Substitutions in a nanobody against a bacterial DUF2442 protein

The target was a bacterial DUF2442 domain-containing protein, possibly represented here by a single domain.

Target sequence: MEKVIKVVPKEDFRLLITFNTGETKLFDARSYLEKGVFTKLKQPELFRQAYVAFDTVCWPGELDIAPETLYDASVPLSVCEDPPEYKSG

The site spanned several strands and their neighbouring loops and helices, and the binder was a nanobody (VHH).

Starting nanobody sequence: QLQLQESGPGLVKPSETLSLTCTVSGGSVSSSNDSWGWIRQPPGKGLEWIGHIRSSGTASYNPSLENRVTISVDTSKNQFSLKLSSVTAADTAVYYCARFHYQRHLVVSRFVRGQGTLVTVSS

Predicted complex (target, then binder):
Amino acid sequence: MEKVIKVVPKEDFRLLITFNTGETKLFDARSYLEKGVFTKLKQPELFRQAYVAFDTVCWPGELDIAPETLYDASVPLSVCEDPPEYKSG
Amino acid sequence: QLQLQESGPGLVKPSETLSLTCTVSGGSVSSSNDSWGWIRQPPGKGLEWIGHIRSSGTASYNPSLENRVTISVDTSKNQFSLKLSSVTAADTAVYYCARFHYQRHLVVSRFVRGQGTLVTVSS
């Protein structure tokens, strides 16, 4: 089972995710922001509050994306550029 | 409906053990594919995962806390608990118990959280 151990929010609604496999991958959340309760994450202030809980990525408001979805839809960092992080605040 | 309620002391002295219980109603702590866990939010800061446990008794903890934290389940009372030892002022936070229901191939969670309880660590 894929498990998230670290998450870093990046610009343009992307997440840099480290999995228990040792892999670091980039997940593009933009297509998920058009769906139901996830539309709240179009607010960058909320999106950047991503944190790890229950072996996956969660946000305030009891939102999450399942860890297998994060793993399967992410691309390895070795095949993409690492986007800048959001500024604090 | 599944409901979670935190209980325990709101004031804990430094160096002592913070102890909280979560009472589950409308569901069972023994339910498969469920994880039972604790998250906290220090004043003015983001949410932090503390750890979780499955009904099997297998626990996972935040590495930054794992030497001080124990989560356990009492199936006879339908409860799970948090013990955090050797507390300092940095452990002052609102503590939430939570249920995470994993089902393969689903995008959205079945994440349920209690209302939260403030625990202050102070002399």
């Amino acid at each position: 089972m894929e498990k998230v151990i670290k998450v870093v929010p990046k610009e343009d609604f992307r997440l840099l995710i480290t999995f228990n496999t040792g892999e670091t991958k980039l997940f593009d959340a933009r297509s998920y922001l058009e769906k139901g309760v996830f539309t709240k994450l179009k607010q960058p202030e909320l999106f950047r509050q991503a944190y790890v809980a229950f072996d996956t990525v969660c946000w305030p408001g009891e939102l999450d994306i399942a860890p297998e979805t994060l793993y399967d839809a992410s691309v390895p960092l070795s095949v993409c550029e690492d986007p800048p992080e959001y500024k604090s605040g | 409906q599944l409901q979670l309620q935190e209980s325990g002391p709101g004031l804990v002295k430094p160096s002592e053990t913070l102890s909280l219980t979560c009472t589950v109603s409308g569901g069972s702590v023994s339910s498969s594919n469920d994880s039972w866990g604790w998250i906290r939010q220090p004043p003015g800061k983001g949410l932090e995962w503390i750890g979780h446990i499955r009904s099997s008794g297998t626990a996972s903890y935040n590495p930054s806390l794992e030497n001080r934290v124990t989560i356990s389940v009492d199936t006879s009372k339908n409860q799970f608990s948090l013990k955090l030892s050797s507390v300092t002022a940095a452990d002052t936070a609102v503590y939430y118990c939570a249920r995470f229901h994993y089902q393969r191939h689903l995008v959205v969670s079945r994440f349920v959280r209690g209302q939260g309880t403030l625990v202050t660590v102070s002399s």

Numbering ran sequentially along each chain and followed no antibody scheme. On the target, the site combined aromatic residues (Tyr32, Phe38, Tyr51, Phe54) with acidic ones (Asp55, Glu62, Asp64, Glu68). All structures and effects described here came from computational prediction, not measurement. Each step made one substitution in the incumbent, the best nanobody so far, and was judged against it.

1. Phe111 in CDR3, which lay against target Phe54, Cys58 and Glu62, was changed to Arg. The variant was predicted to bind worse and was set aside. It could not be placed reliably, perhaps because a charged group suited this partly nonpolar patch poorly.

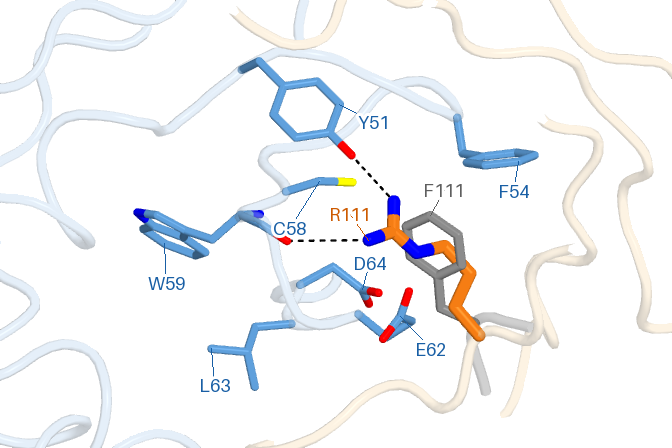
Phe111 (gray) to Arg (orange), with target residues including Phe54, Cys58 and Glu62 in blue. Throughout, dashed lines are the polar contacts of just the one model drawn; some don't hold up in repeat predictions, and the text doesn't count them.

2. Phe100 in CDR3, which touched target Phe54, Thr56 and Asp64, was changed to Arg. Predicted binding was about the same, and the incumbent stayed. Arginine kept those contacts and formed a salt bridge with Asp64, but binder Arg113 lost its bridge to target Glu62, possibly offsetting the gain.

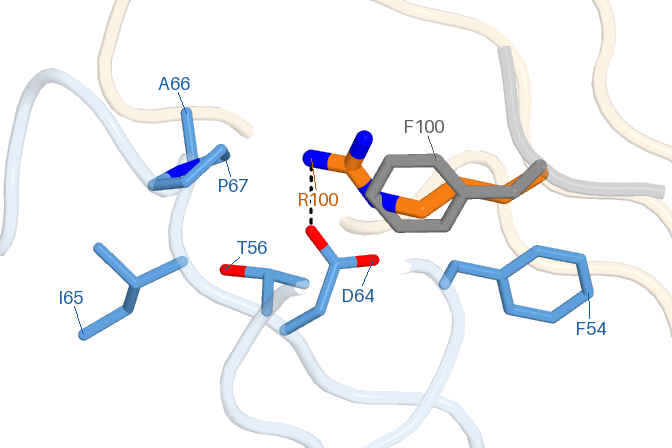
Phe100 to Arg, beside target Phe54, Thr56 and Asp64.

3. Arg104 in CDR3, salt-bridged to target Glu68, was changed to Phe. This was predicted to diminish binding greatly and was discarded. No dependable structure emerged, although a phenyl ring could not have replaced the charge pairing.

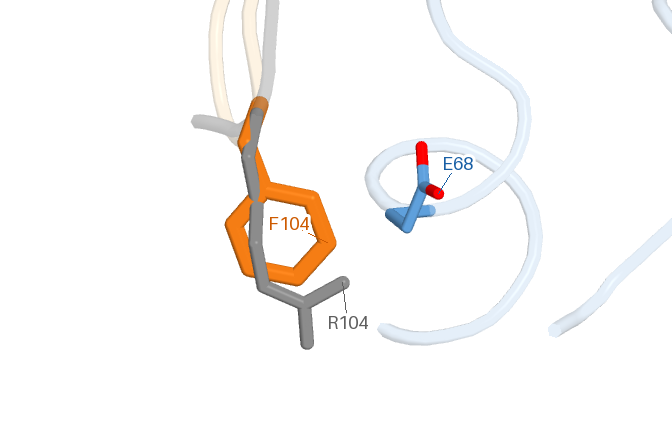
Arg104 to Phe, with target Glu68.

4. Val108 in CDR3, which rested on target Phe38, was changed to Leu. The variant was predicted to bind far better and became the incumbent. The longer side chain reached target Tyr32, Lys35 and Ile65 as well as Phe38, probably filling a hydrophobic recess more completely. Nearby, binder Val107 gained contact with target Thr69, while binder Ser109 and Arg110 formed hydrogen bonds to the target backbone at Asp64 and Gly61, respectively.

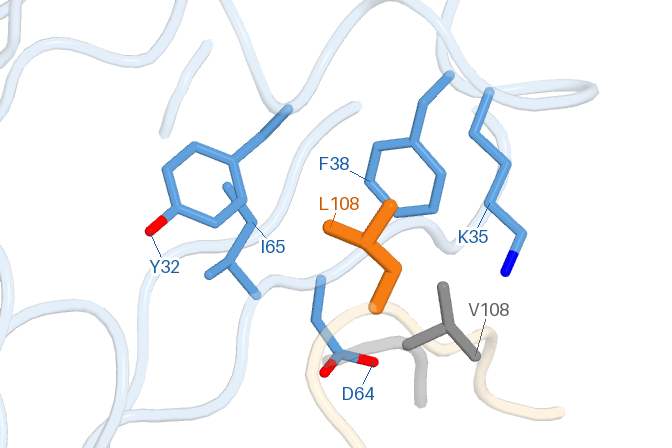
Val108 to Leu, among target Tyr32, Lys35, Phe38 and Ile65.

5. Ser35 in CDR1, in contact with target Phe54, was changed to Tyr. This was expected to hurt binding severely and was not kept. Tyrosine retained the contact and hydrogen-bonded to target Asp55, but binder Leu108 lost target Tyr32 and Ile65, and binder Val107 exchanged target Thr69 for Phe38. Accommodating the ring may have unsettled CDR3.

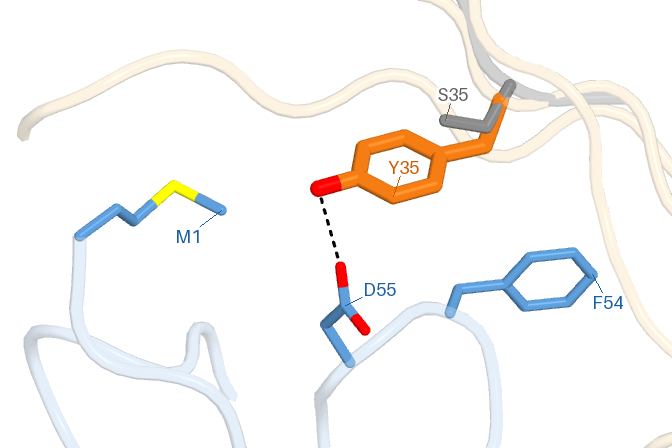
Ser35 to Tyr, near target Met1, Phe54 and Asp55.

6. Phe111, which contacted target Phe54, Cys58 and Glu62 and shared a backbone hydrogen bond with the last, was changed to Trp. The variant was predicted to bind far worse and was dropped. Its placement was uncertain; the larger ring may not have fitted.

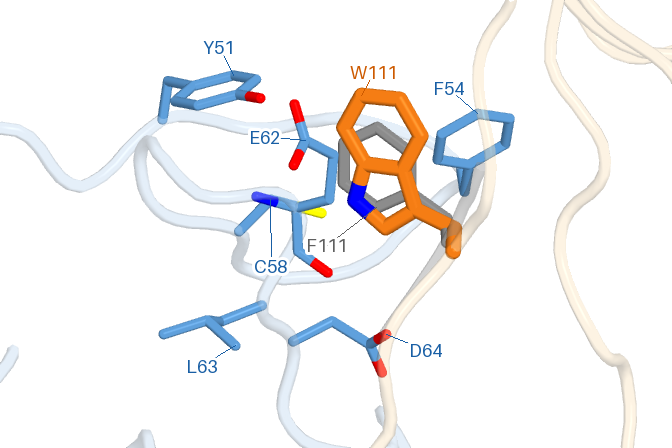
Phe111 to Trp, with target Phe54, Cys58 and Glu62.

7. Binder Arg54 in CDR2, which formed a salt bridge with target Asp55, was changed to Glu. The substitution was predicted to diminish binding sharply and was rejected. It put a negative charge close to Asp55, probably turning attraction into repulsion.

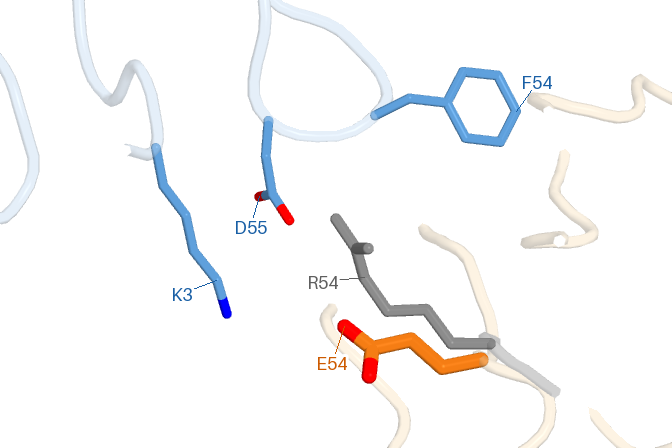
Binder Arg54 to Glu, near target Lys3, Phe54 and Asp55.

8. Phe100, still against target Phe54, Thr56 and Asp64, was changed to Arg, now alongside Leu108. This was predicted to boost binding and was carried forward. Arginine stayed against Phe54 and paired with the charge of Asp64. Unlike in step 2, no salt bridge was lost elsewhere, which may explain the difference.

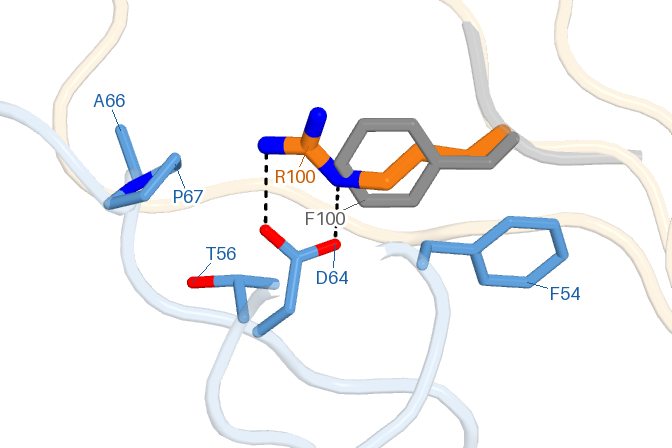
Phe100 to Arg, with target Phe54, Thr56 and Asp64.

9. Ser35, which touched target Phe54, was changed to Tyr in the design carrying Arg100 and Leu108. The variant was predicted to bind better and took over as incumbent. Tyrosine lay against target Phe54 and Asp55 and hydrogen-bonded to the latter, while binder Arg100 gained a hydrogen bond to the Phe54 backbone. Only Arg100 distinguished this variant from that of step 5, suggesting that it let the ring fit without costing CDR3 its contacts.

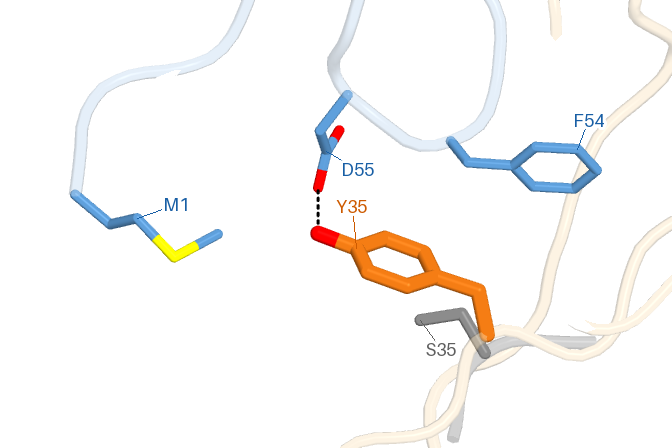
Ser35 to Tyr, beside target Met1, Phe54 and Asp55.

10. Gly37 in CDR1, which only grazed target Phe54, was changed to Asp. This was expected to hurt binding greatly, so glycine remained. The complex could not be modelled with confidence, but burying a carboxylate beside an aromatic ring would plausibly be costly.

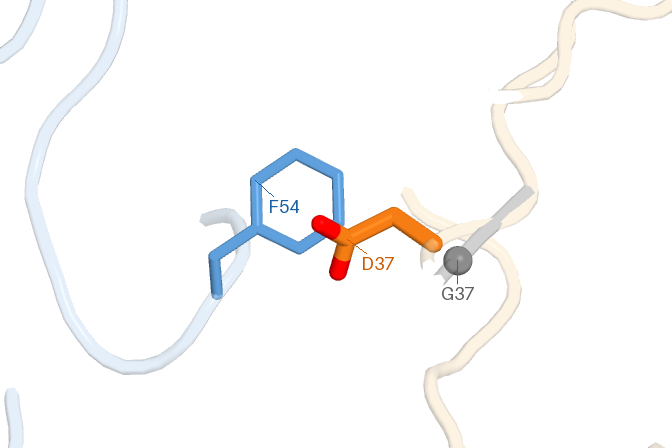
Gly37 to Asp, overlaid on the earlier design's pose, with target Phe54.

11. Gly37, at the fringe of target Phe54, was next changed to Tyr. The variant was predicted to bind far worse and was set aside. It too lacked a reliable placement. Losses with both an acidic and an aromatic residue suggested little room for a side chain here.

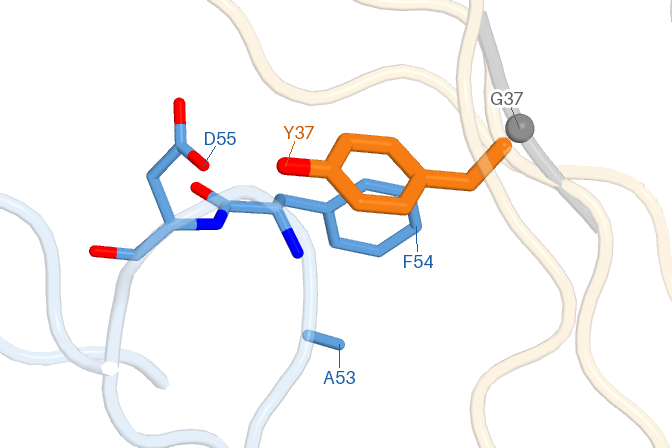
Gly37 to Tyr, overlaid on the earlier design's pose, with target Ala53, Phe54 and Asp55.

12. Arg100, which touched target Phe54 and Thr56, bonded to the Phe54 backbone and paired with target Asp64, was changed to Gly. This was predicted to diminish binding greatly and was not adopted. The position kept only a marginal contact with Phe54, so lost packing and polar bonds were the likely cause.

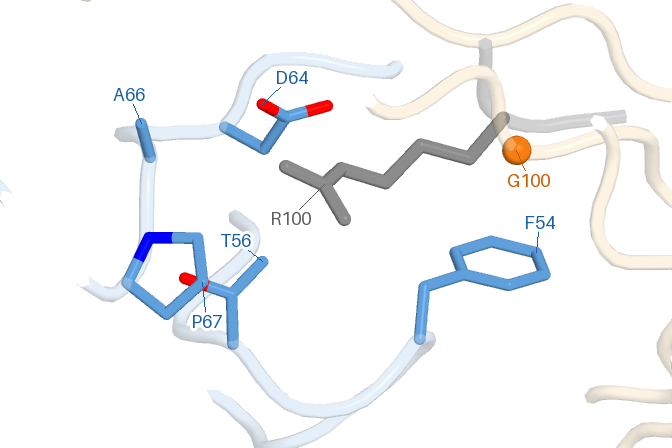
Arg100 to Gly, near target Phe54, Thr56 and Asp64.

13. Ser109 in CDR3, hydrogen-bonded to target Asp64 through both backbone and side chain, was changed to Ile. The variant was predicted to bind worse, and serine stayed. Isoleucine kept the backbone bond and touched Asp64 but offered it no hydroxyl, which probably mattered. Binder Arg100 also lost its bond to the target Phe54 backbone.

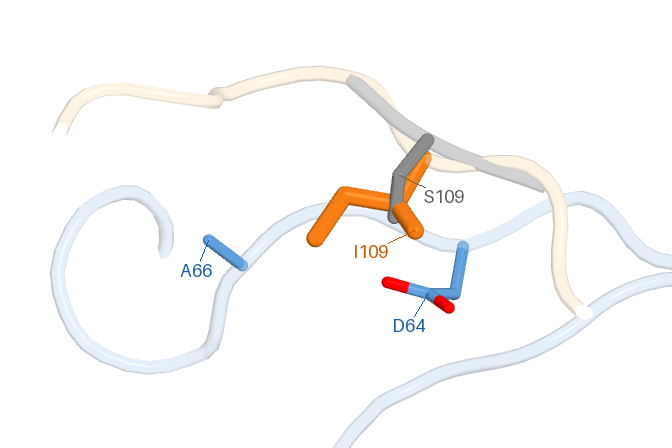
Ser109 to Ile, with target Asp64 and Ala66.

14. Arg100, which engaged target Phe54, Thr56 and Asp64, was changed to Tyr. This was expected to hurt binding severely and was discarded. Tyrosine touched all three and hydrogen-bonded to Asp64, but lacked the salt bridge and the bond to the Phe54 backbone. Binder Leu108 also lost target Tyr32 and Ile65, as in step 5, hinting that rings at both binder positions 35 and 100 were hard to accommodate together.

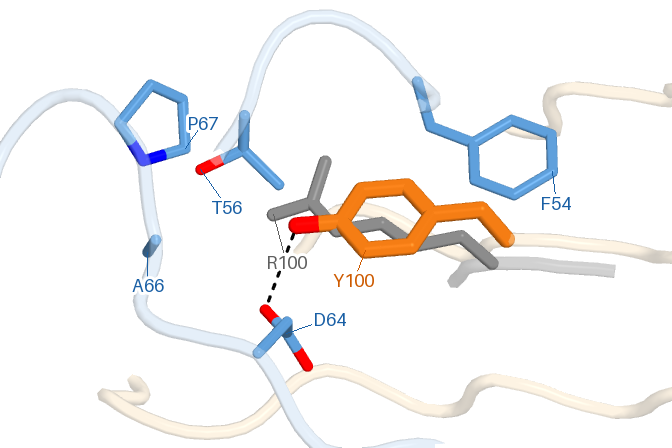
Arg100 to Tyr, beside target Phe54, Thr56 and Asp64.

15. Phe111, seated against target Phe54, Cys58 and Glu62, was changed to Asn. The variant was predicted to bind far worse and was rejected. Asparagine held on to Glu62 and hydrogen-bonded to target Asp64, but lost Phe54 and Cys58, while binder Tyr35 lost target Asp55. The new polar bond apparently could not replace the aromatic packing.

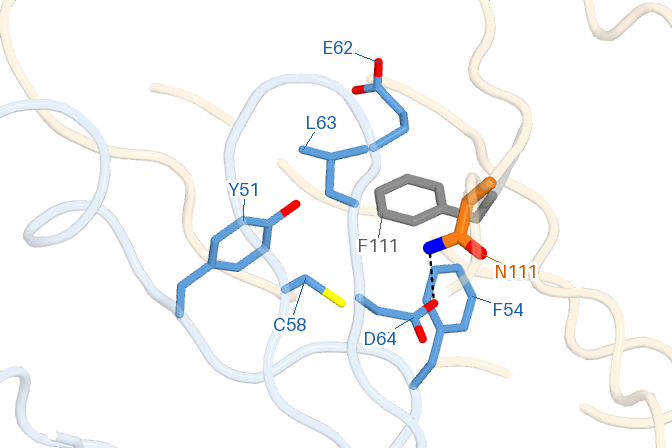
Phe111 to Asn, among target Phe54, Cys58, Glu62 and Asp64.

16. Phe111, with the same target neighbours, was then changed to Ile. This was predicted to diminish binding sharply, and the incumbent stood. Isoleucine preserved the contacts with target Phe54 and Glu62, including the backbone bond, but missed Cys58. Hydrophobicity alone seemed insufficient without the reach and flat shape of the phenyl ring.

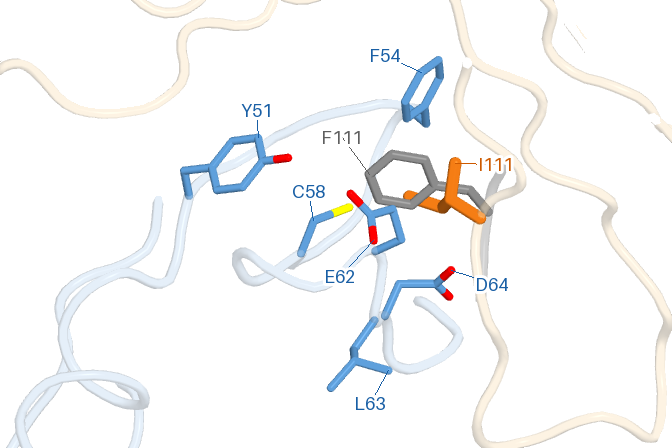
Phe111 to Ile, near target Phe54, Cys58 and Glu62.

17. Val107 in CDR3, which touched target Tyr32 and Thr69 and shared a backbone hydrogen bond with target Ala66, was changed to Thr. Predicted binding was essentially unchanged, and valine was retained. Threonine made the same contacts, probably because the two side chains are similar in shape.

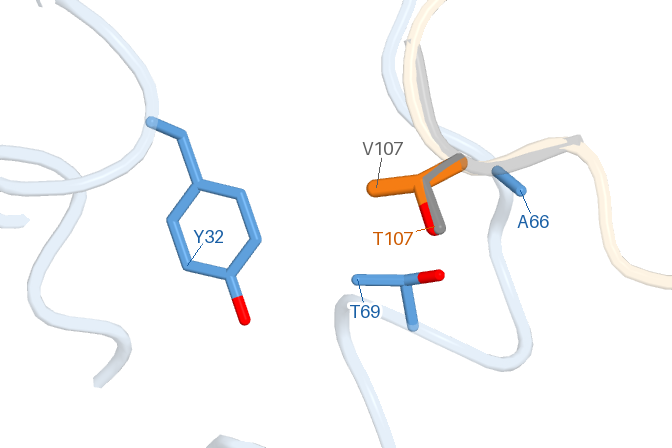
Val107 to Thr, with target Tyr32, Ala66 and Thr69.

The best design overall was that of step 9, which combined Ser35 to Tyr, Phe100 to Arg and Val108 to Leu. It was predicted to bind far better than the starting nanobody, and its interface was modelled with confidence.

Final nanobody sequence: QLQLQESGPGLVKPSETLSLTCTVSGGSVSSSNDYWGWIRQPPGKGLEWIGHIRSSGTASYNPSLENRVTISVDTSKNQFSLKLSSVTAADTAVYYCARRHYQRHLVLSRFVRGQGTLVTVSS

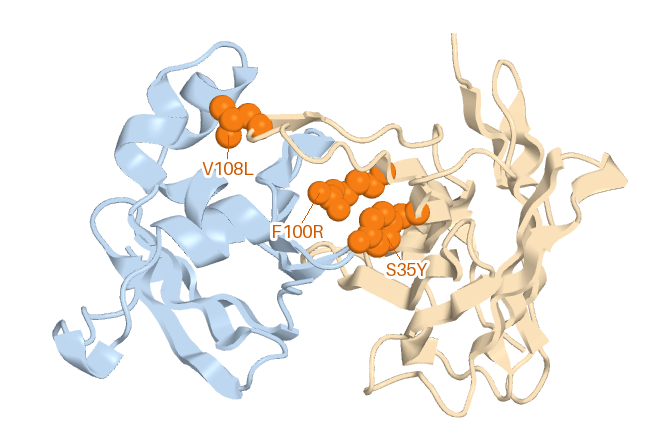
The final complex, with the target pale blue, the nanobody pale orange and the side chains that differ from the start as orange spheres.

The predictions favored a binder that surrounded target Phe54 and met the nearby acids with positive charges or hydroxyl groups. On the nanobody, this meant Phe111 against target Phe54 and Cys58, Leu108 reaching target Tyr32, Phe38 and Ile65, and Arg100 and Ser109 engaging target Asp64. Binder Tyr35 helped with arginine at position 100 but hurt with phenylalanine there. Backbone hydrogen bonds from binder positions 107, 109 and 111 aligned CDR3 along the target, and position 107 accepted either valine or threonine.

The predictions also favored keeping binder Arg54 and Arg104, although each was compared with only one alternative and neither salt bridge appeared in the final model. They disfavored larger, smaller or charged replacements for Phe111, an acid facing target Asp55, glycine or tyrosine in place of Arg100, isoleucine in place of Ser109, and added bulk or charge at binder Gly37.